Side-chain substitutions in an antibody Fv against ribosomal protein bL21

The starting design is an antibody Fv modelled against strands and adjoining loops of bL21, a protein of the bacterial large ribosomal subunit. Nothing here was measured: all structures and outcomes come from a model that predicts structure.

Target sequence: MYAVVKTGGKEYKISKGDLVRVEKLEGKVGDQVTLSDVLMVSDEGQVQVGTPFLANTMITGEIVQEIKGKKVLTYKMKRRKNYRRFKGHRQTYTYLKVNDIQTGTME

Starting design: VH: QVQLQQWGAGLLKPSETLSLTCAVYGGSLKDVLLSWIRQPPGKGLEWIGEINLYGNTNYNPSLKSRVTMSVDTSKNQFSLKVSSVTAADTAVYFCARHSPEIMQDIVWGKGTTVTVSS VL: QSVLTQPPSASGTPGQRVSISCSGSSSMDGNYEVWWYQQLPGTAPKLLIFLNNLRPSGVPDRFSGSKSGTSASLAISGLRSEDEADYYCAAYVDSINADVFGTGTKVTVL

Backbone model:
């Protein structure tokens, strides 16, 4: 069973027990978090797709660390000097342990 | 499972260019960093550099002037060149594939022995 | 210059706890995370610990990591003969925008 969740403007394919880096979330190490913007779930080949998000579906997890990524590994000169100003920047991320993928009960 | 297979010339003379290639099987080059690490006989590991799918690189500052990495997305391969080799470049060279987002997801090649003789 | 220093060797008898330090040079200022690798003879390194103290799936819980400032440690509890290997810490060093491996520690099981 896996799900695709959207958080921080990015999409992540996750399963129960995964350790994954996401865009920074509010909270401290040890805090429980809930992610509700679930785009799809696949369970034993059965796929449910949201429009855009599945109702009654959420990801529960624990914040295990706050980390900084490497300095930006891109030199892409999109438009101007402002983009280059962030070249040495290290983005802050949240590292999560996925505890559960909770789905609604169907009758 | 992702697997790495690496190859290249194993015996070089001083001043030649070391050239190694690593192929990625069972996995994409998308959203990963592709790296080379070397280990001289009886010595520790030395990070050489990394490259992404777009060709962006970071190199070990001590080797940067002699190192070039490249990626061939059509073959799912990446390569290392080290110019002007000396006996100090004799080592086992490893390639590796690492996810910055799933940091426990790292795969190493089996290593290629390169010997630089006089 | 950015260096991760480890003791060259460590030893213990089966069932004991062995700890390996990984000390960053003062230029590193402690704002890095540490990876630990095990290297059995003739093989590529294997990831044991990432982000200071997290274990990948399949790594036994007798391996543990910690870090405080520029001082990191790998501990092996319940030492076994198959733990005889070389161990390396590693980190991304912001000031040079590069990865650095520690000097390495040979663990011997007596």
């Amino acid at each position: 069973m896996y799900a695709v969740v959207k958080t921080g403007g990015k999409e992540y394919k996750i399963s129960k027990g995964d350790l994954v880096r996401v865009e920074k979330l509010e909270g401290k190490v040890g805090d429980q978090v809930t992610l509700s913007d679930v785009l799809m779930v696949s369970d034993e080949g059965q796929v449910q797709v949201g429009t855009p998000f599945l109702a009654n579906t959420m990801i529960t997890g624990e914040i295990v660390q706050e980390i900084k990524g490497k300095k930006v590994l891109t030199y892409k000169m999109k438009r101007r000097k402002n983009y280059r100003r962030f070249k040495g920047h290290r983005q802050t991320y949240t590292y999560l342990k996925v505890n559960d993928i909770q789905t609604g009960t169907m009758e | 499972q992702v697997q790495l297979q690496q190859w290249g010339a194993g015996l070089l003379k001083p001043s030649e260019t070391l050239s190694l290639t690593c192929a990625v099987y069972g996995g994409s080059l998308k959203d990963v960093l592709l790296s080379w690490i070397r280990q001289p006989p009886g010595k520790g590991l030395e990070w050489i550099g990394e490259i992404n799918l777009y060709g962006n690189t970071n190199y070990n500052p001590s080797l940067k002037s002699r190192v070039t990495m490249s990626v061939d997305t059509s073959k799912n391969q990446f390569s290392l060149k080290v110019s002007s080799v000396t006996a100090a470049d004799t080592a086992v060279y490893f390639c590796a594939r690492h996810s910055p987002e799933i940091m426990q997801d790292i795969v190493w090649g089996k290593g290629t022995t390169v010997t630089v003789s006089s | 210059q950015s260096v991760l220093t480890q003791p060259p060797s460590a030893s213990g008898t089966p069932g004991q706890r062995v700890s390996i330090s990984c000390s960053g040079s003062s230029s590193m200022d402690g704002n890095y995370e540490v990876w630990w690798y095990q290297q059995l003879p003739g093989t590529a390194p294997k990831l044991l610990i990432f982000l200071n103290n997290l274990r990948p799936s399949g790594v036994p819980d007798r391996f543990s990591g910690s870090k405080s400032g520029t001082s990191a440690s790998l501990a092996i509890s319940g030492l076994r003969s198959e733990d005889e290997a070389d161990y390396y810490c590693a980190a991304y060093v912001d000031s040079i925008n590069a990865d650095v491996f520690g000097t390495g520690t040979k663990v011997t099981v007596l």

Binder residues carry H: for the heavy chain or L: for the light chain, and target residues have no prefix. Numbering runs sequentially along each chain and follows no antibody scheme.

On the strands, H:Met103 and L:Leu51 rest against Ile67 and Tyr95, while H:Glu101 pairs its backbone with that of Arg21 and forms a salt bridge to it. In the loops, Lys70 meets the opposite charges of H:Glu50 and L:Asp99, L:Asp94 pairs with Lys71 and Arg90, and L:Tyr92 contacts all three basic residues. Each variant is made from the best design so far, called the baseline, and compared with it.

1. What does glutamate in place of H:Pro100 do in CDR-H3? It is predicted to boost binding, and the variant becomes the baseline. Proline only grazes Arg21, whereas glutamate hydrogen-bonds to it through its own backbone. Elsewhere, L:Phe50 loses contact with Leu19. A more flexible, acidic residue probably sits better beside the positively charged arginine.

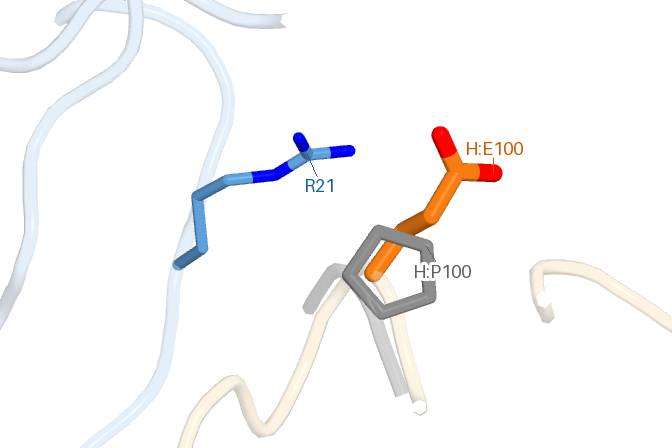
Glutamate in place of H:Pro100 near Arg21, with the old side chain gray, the new one orange and the target residue blue. Dashes in these pictures mark polar contacts in a single prediction; the text goes by what most predictions agree on, which may be fewer bonds.

2. How does valine in place of L:Leu51 fare in CDR-L2? Predicted affinity falls sharply, so leucine stays. Leucine lies against Ile67 and Tyr95, and its backbone hydrogen-bonds to Gln65. The variant cannot be placed reliably on the target, so its contacts are unknown, but valine may be too short to fill the same space.

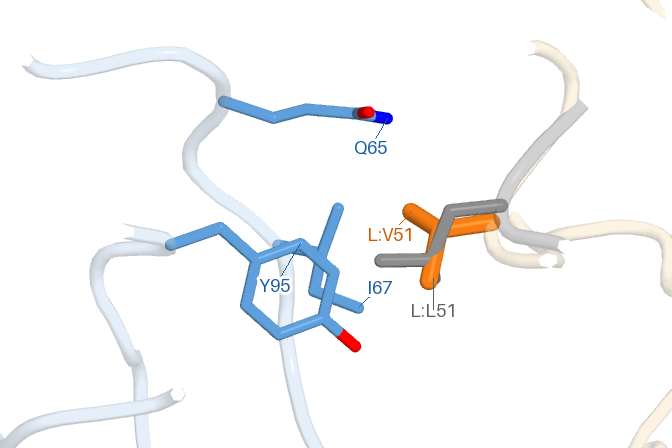
Valine in place of L:Leu51, shown with Gln65, Ile67 and Tyr95.

3. What follows from glutamate in place of H:His98 in CDR-H3? The variant underperforms in silico and is set aside. Neither residue keeps a consistent contact with the target, so the contacts do not explain the result. An effect on the shape of the loop is one possibility.

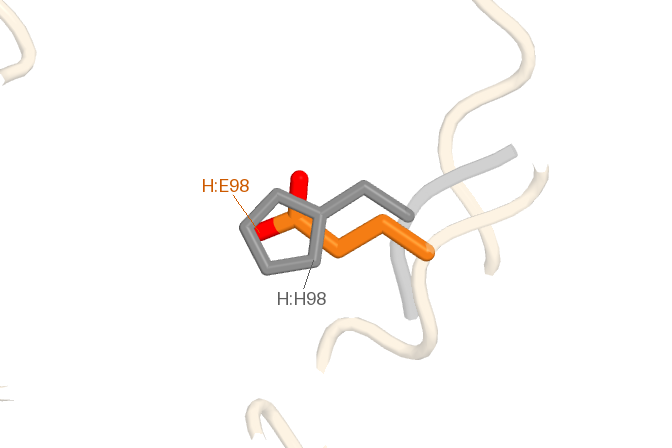
Glutamate in place of H:His98, with no target residue near enough to draw.

4. And valine in place of H:Tyr54, in CDR-H2? This variant is superior by the score, and valine is carried forward. Neither the large aromatic ring nor the small branched side chain touches the target in a lasting way, which leaves the gain without a direct explanation at the interface.

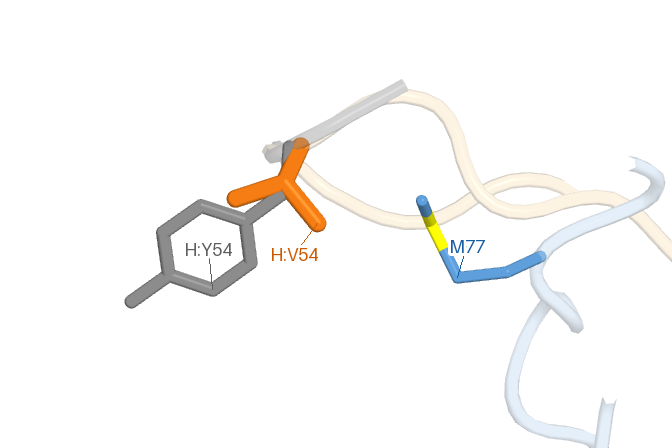
Valine in place of H:Tyr54, shown with Met77.

5. How does valine in place of L:Leu51 behave on this newer baseline? The variant is expected to be a much weaker binder, and leucine is again retained. Valine merely brushes Gln65 and Ile67, without leucine's backbone hydrogen bond or its packing against Ile67 and Tyr95. H:Gln104 also loses its bond to the backbone of Leu19. Hydrophobicity alone appears insufficient here: valine is shorter and branches closer to the backbone, which probably spoils the fit.

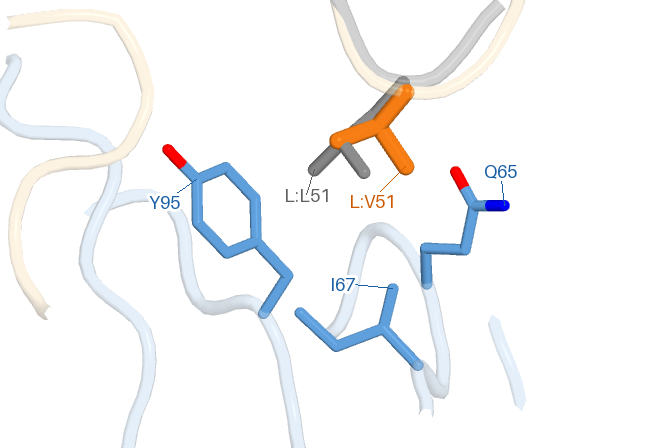
Valine in place of L:Leu51, beside Gln65, Ile67 and Tyr95.

6. What happens with tryptophan in place of L:Glu33 in CDR-L1? Predicted affinity rises, and the substitution joins the baseline. Glutamate makes only glancing contact with Gln65 and Ile67 in the preceding baseline, while tryptophan lies against Ile67 and Lys68. A hydrogen bond from L:Asn53 to Gln65 is also gained. The broad indole ring plausibly covers nonpolar surface, including the hydrocarbon part of the lysine, that a carboxylate suits poorly.

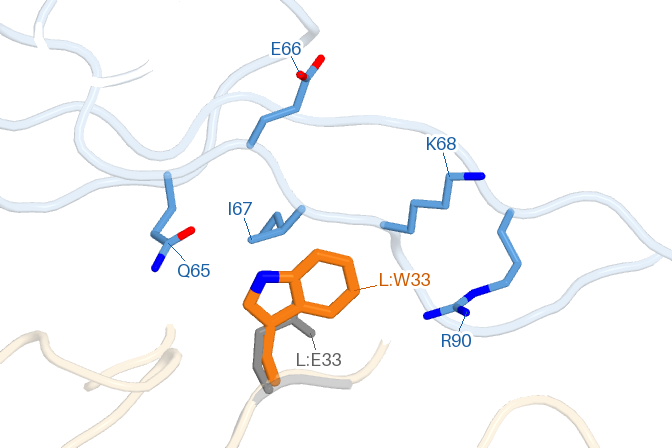
Tryptophan in place of L:Glu33, with Gln65, Glu66, Ile67, Lys68 and Arg90.

7. What is the effect of glutamine in place of H:Glu101 in CDR-H3? The variant outperforms the baseline in silico and replaces it. Glutamate's salt bridge, which by this stage is with Lys10, disappears, but glutamine keeps the packing against Tyr12 and the backbone pairing with Arg21. Further away, the backbone of L:Asn31 gains a hydrogen bond to Arg90, L:Trp33 gains one to Gln65, and L:Leu54 leaves Val64. The charge seems dispensable, perhaps because a salt bridge does not always repay the cost of shedding water.

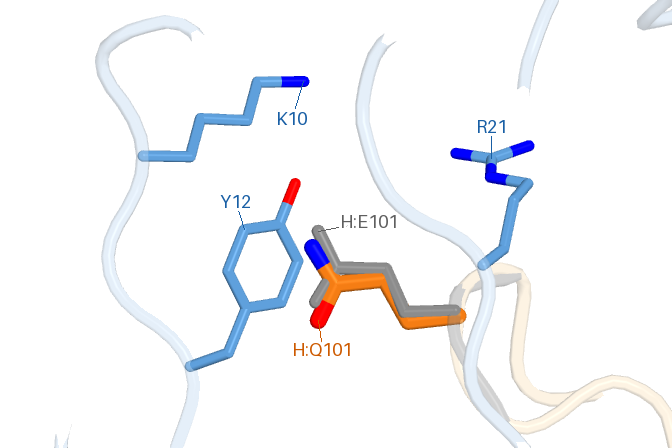
Glutamine in place of H:Glu101, with Lys10, Tyr12 and Arg21.

8. Where does methionine in place of L:Leu51 leave the design? It is far inferior by the score, and the baseline stands. Methionine touches Leu19 and Tyr95, giving up leucine's contacts with Ile67 and Gln65, and the Fv shifts on the target. CDR-H3 picks up contacts with Arg21, Glu11 and Asp18, but H:Glu50 no longer lies against Lys70, and H:Met103 loses its packing with Ile67 and its backbone bond to Tyr95. The longer, unbranched side chain may seat the whole interface less well.

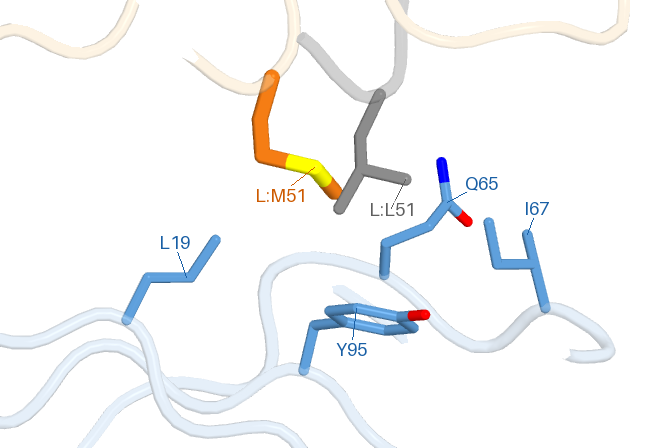
Methionine in place of L:Leu51, with Leu19, Gln65, Ile67 and Tyr95.

9. What about glutamine in place of L:Tyr92 in CDR-L3? This is predicted to diminish binding greatly, so tyrosine remains. Tyrosine rests against Lys70 and Arg90 and hydrogen-bonds to the backbone of Lys71, while glutamine keeps only the Lys70 contact. L:Asp94 gains a salt bridge to Arg90, but hydrogen bonds from L:Asn31, L:Asn53 and L:Asp94 are lost. The ring probably offers the long basic side chains a flat surface that a flexible amide cannot.

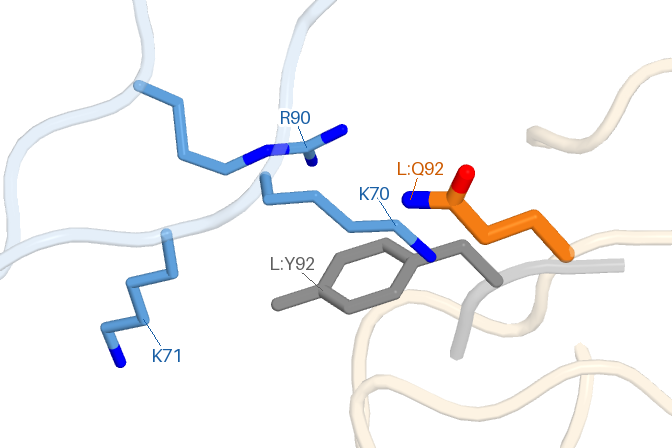
Glutamine in place of L:Tyr92, with Lys70, Lys71 and Arg90.

10. How does the design respond to glutamine in place of L:Leu51? It underperforms badly in silico, and the substitution is dropped. No dependable binding arrangement emerges, so there are no new contacts to compare. Glutamine is close to leucine in size, but its polar amide is likely a poor partner for Ile67 and the ring of Tyr95.

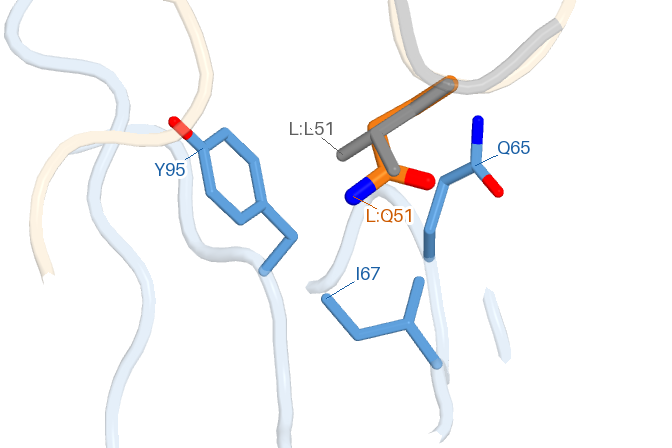
Glutamine in place of L:Leu51, overlaid on the baseline's pose with Gln65, Ile67 and Tyr95.

11. What does isoleucine in place of L:Trp33 bring? Predicted affinity falls steeply, and tryptophan is kept. Isoleucine still meets Ile67 but lacks the contact with Lys68 and the hydrogen bond to Gln65. The losses spread: L:Leu51 comes off Ile67, and the bonds from H:Gln104 to Leu19 and from L:Asn31 to Arg90 disappear. A compact hydrophobic group apparently cannot match the indole's reach and its hydrogen-bond donor.

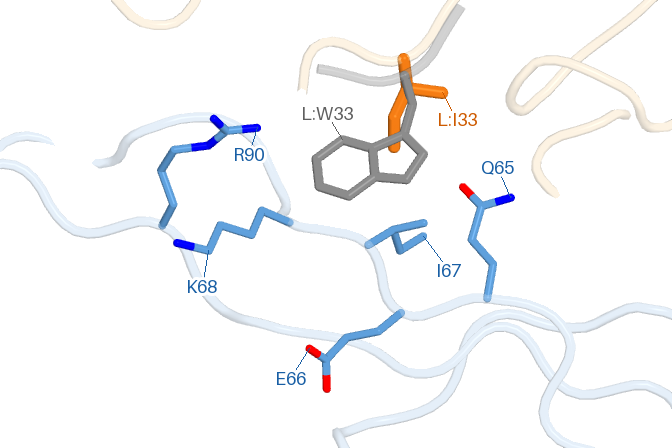
Isoleucine in place of L:Trp33, with Gln65, Glu66, Ile67, Lys68 and Arg90.

12. How does isoleucine in place of H:Glu100 compare? The variant is expected to be a weaker binder and is not taken forward. The backbone hydrogen bond to Arg21 gives way to a faint touch. H:Gln101 loses Tyr12 and L:Trp33 loses its bond to Gln65, although L:Leu54 regains Val64. Even a backbone contact can depend on the side chain, and a nonpolar one may position this loop less well beside the arginine.

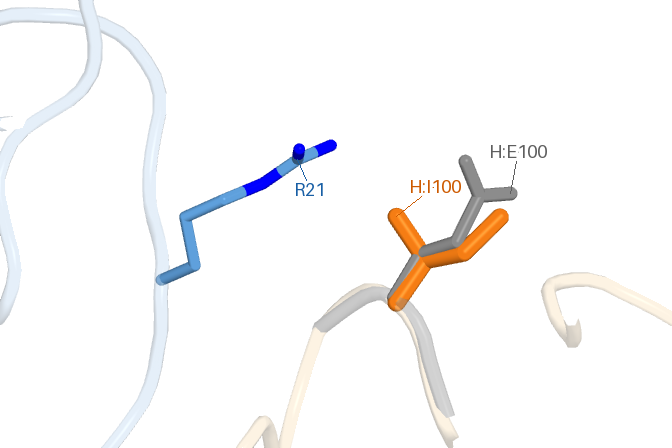
Isoleucine in place of H:Glu100, shown with Arg21.

13. What comes of isoleucine in place of H:Gln101? Predicted affinity is about unchanged, and the baseline keeps glutamine. Both residues lie against Tyr12 and pair their backbones with that of Arg21. These shared contacts seem to count for more than whether an uncharged side chain here is polar.

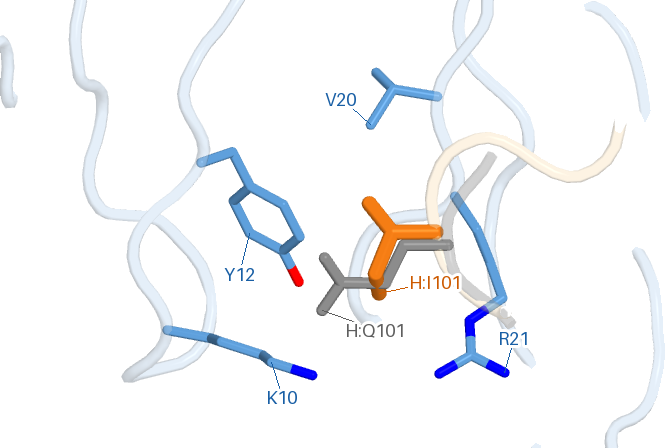
Isoleucine in place of H:Gln101, with Lys10, Tyr12, Val20 and Arg21.

14. And leucine in place of H:Glu100? By the score it is far inferior, so glutamate stays. The model finds no trustworthy placement for the Fv, and the fate of the backbone bond to Arg21 cannot be read. The result fits a preference for a polar or acidic residue here, though the contacts do not show why leucine costs more than isoleucine.

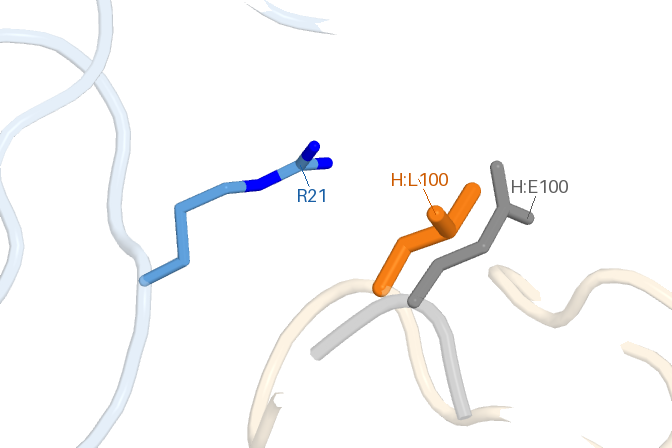
Leucine in place of H:Glu100, shown with Arg21.

15. How does glutamine in place of L:Trp33 fare? It is predicted to diminish binding, and tryptophan remains. Glutamine only skims Gln65, Glu66 and Ile67, without the ring's packing or its hydrogen bond, and L:Asn31 loses its backbone bond to Arg90. A group capable of hydrogen bonding seems insufficient without a broad surface to hold it in place.

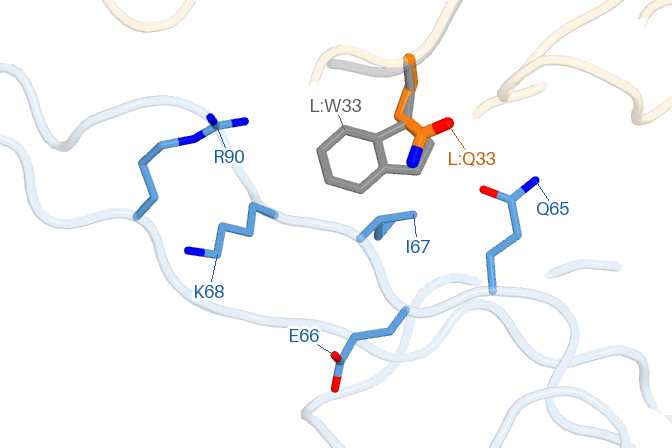
Glutamine in place of L:Trp33, with Gln65, Glu66, Ile67, Lys68 and Arg90.

The best design of the series is variant 7, which is expected to be a much stronger binder than the start and has a confidently predicted interface. It carries valine in place of H:Tyr54, glutamate in place of H:Pro100, glutamine in place of H:Glu101 and tryptophan in place of L:Glu33.

Final design: VH: QVQLQQWGAGLLKPSETLSLTCAVYGGSLKDVLLSWIRQPPGKGLEWIGEINLVGNTNYNPSLKSRVTMSVDTSKNQFSLKVSSVTAADTAVYFCARHSEQIMQDIVWGKGTTVTVSS VL: QSVLTQPPSASGTPGQRVSISCSGSSSMDGNYWVWWYQQLPGTAPKLLIFLNNLRPSGVPDRFSGSKSGTSASLAISGLRSEDEADYYCAAYVDSINADVFGTGTKVTVL

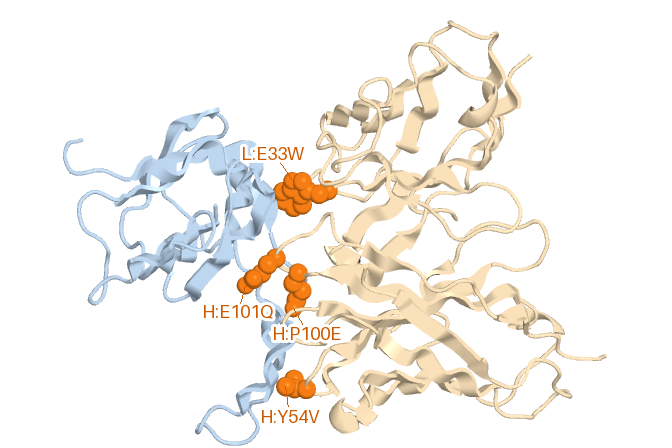
The whole final complex, with the target pale blue, the binder pale orange and the side chains that differ from the start as orange spheres.

What, then, does this target want from a binder? On the strands, the predictions favor closely fitted nonpolar cover over Ile67 and Tyr95. That means leucine at L:51, where shorter, longer and polar replacements all fare far worse, and tryptophan at L:33, which also reaches Lys68 and Gln65. H:Met103, H:Gln104, L:Phe50 and L:Leu54 surround Tyr95 in the model, though no variant tests them.

In the basic loops, the predictions favor tyrosine at L:92 against Lys70 and Arg90. The acidic H:Glu50, L:Asp94 and L:Asp99, also untested, supply salt bridges to Lys70 and Lys71. Beside Arg21, the preference is for glutamate at H:100 and an uncharged residue, glutamine or isoleucine, at H:101. Valine at H:54 and histidine at H:98 are favored for reasons the contacts do not reveal.

The predictions argue against nonpolar residues at H:100, against giving up the aromatic rings at L:33 and L:92, and against adding acid simply because the site is basic: glutamate is preferred at H:100 but loses out at H:98, H:101 and L:33.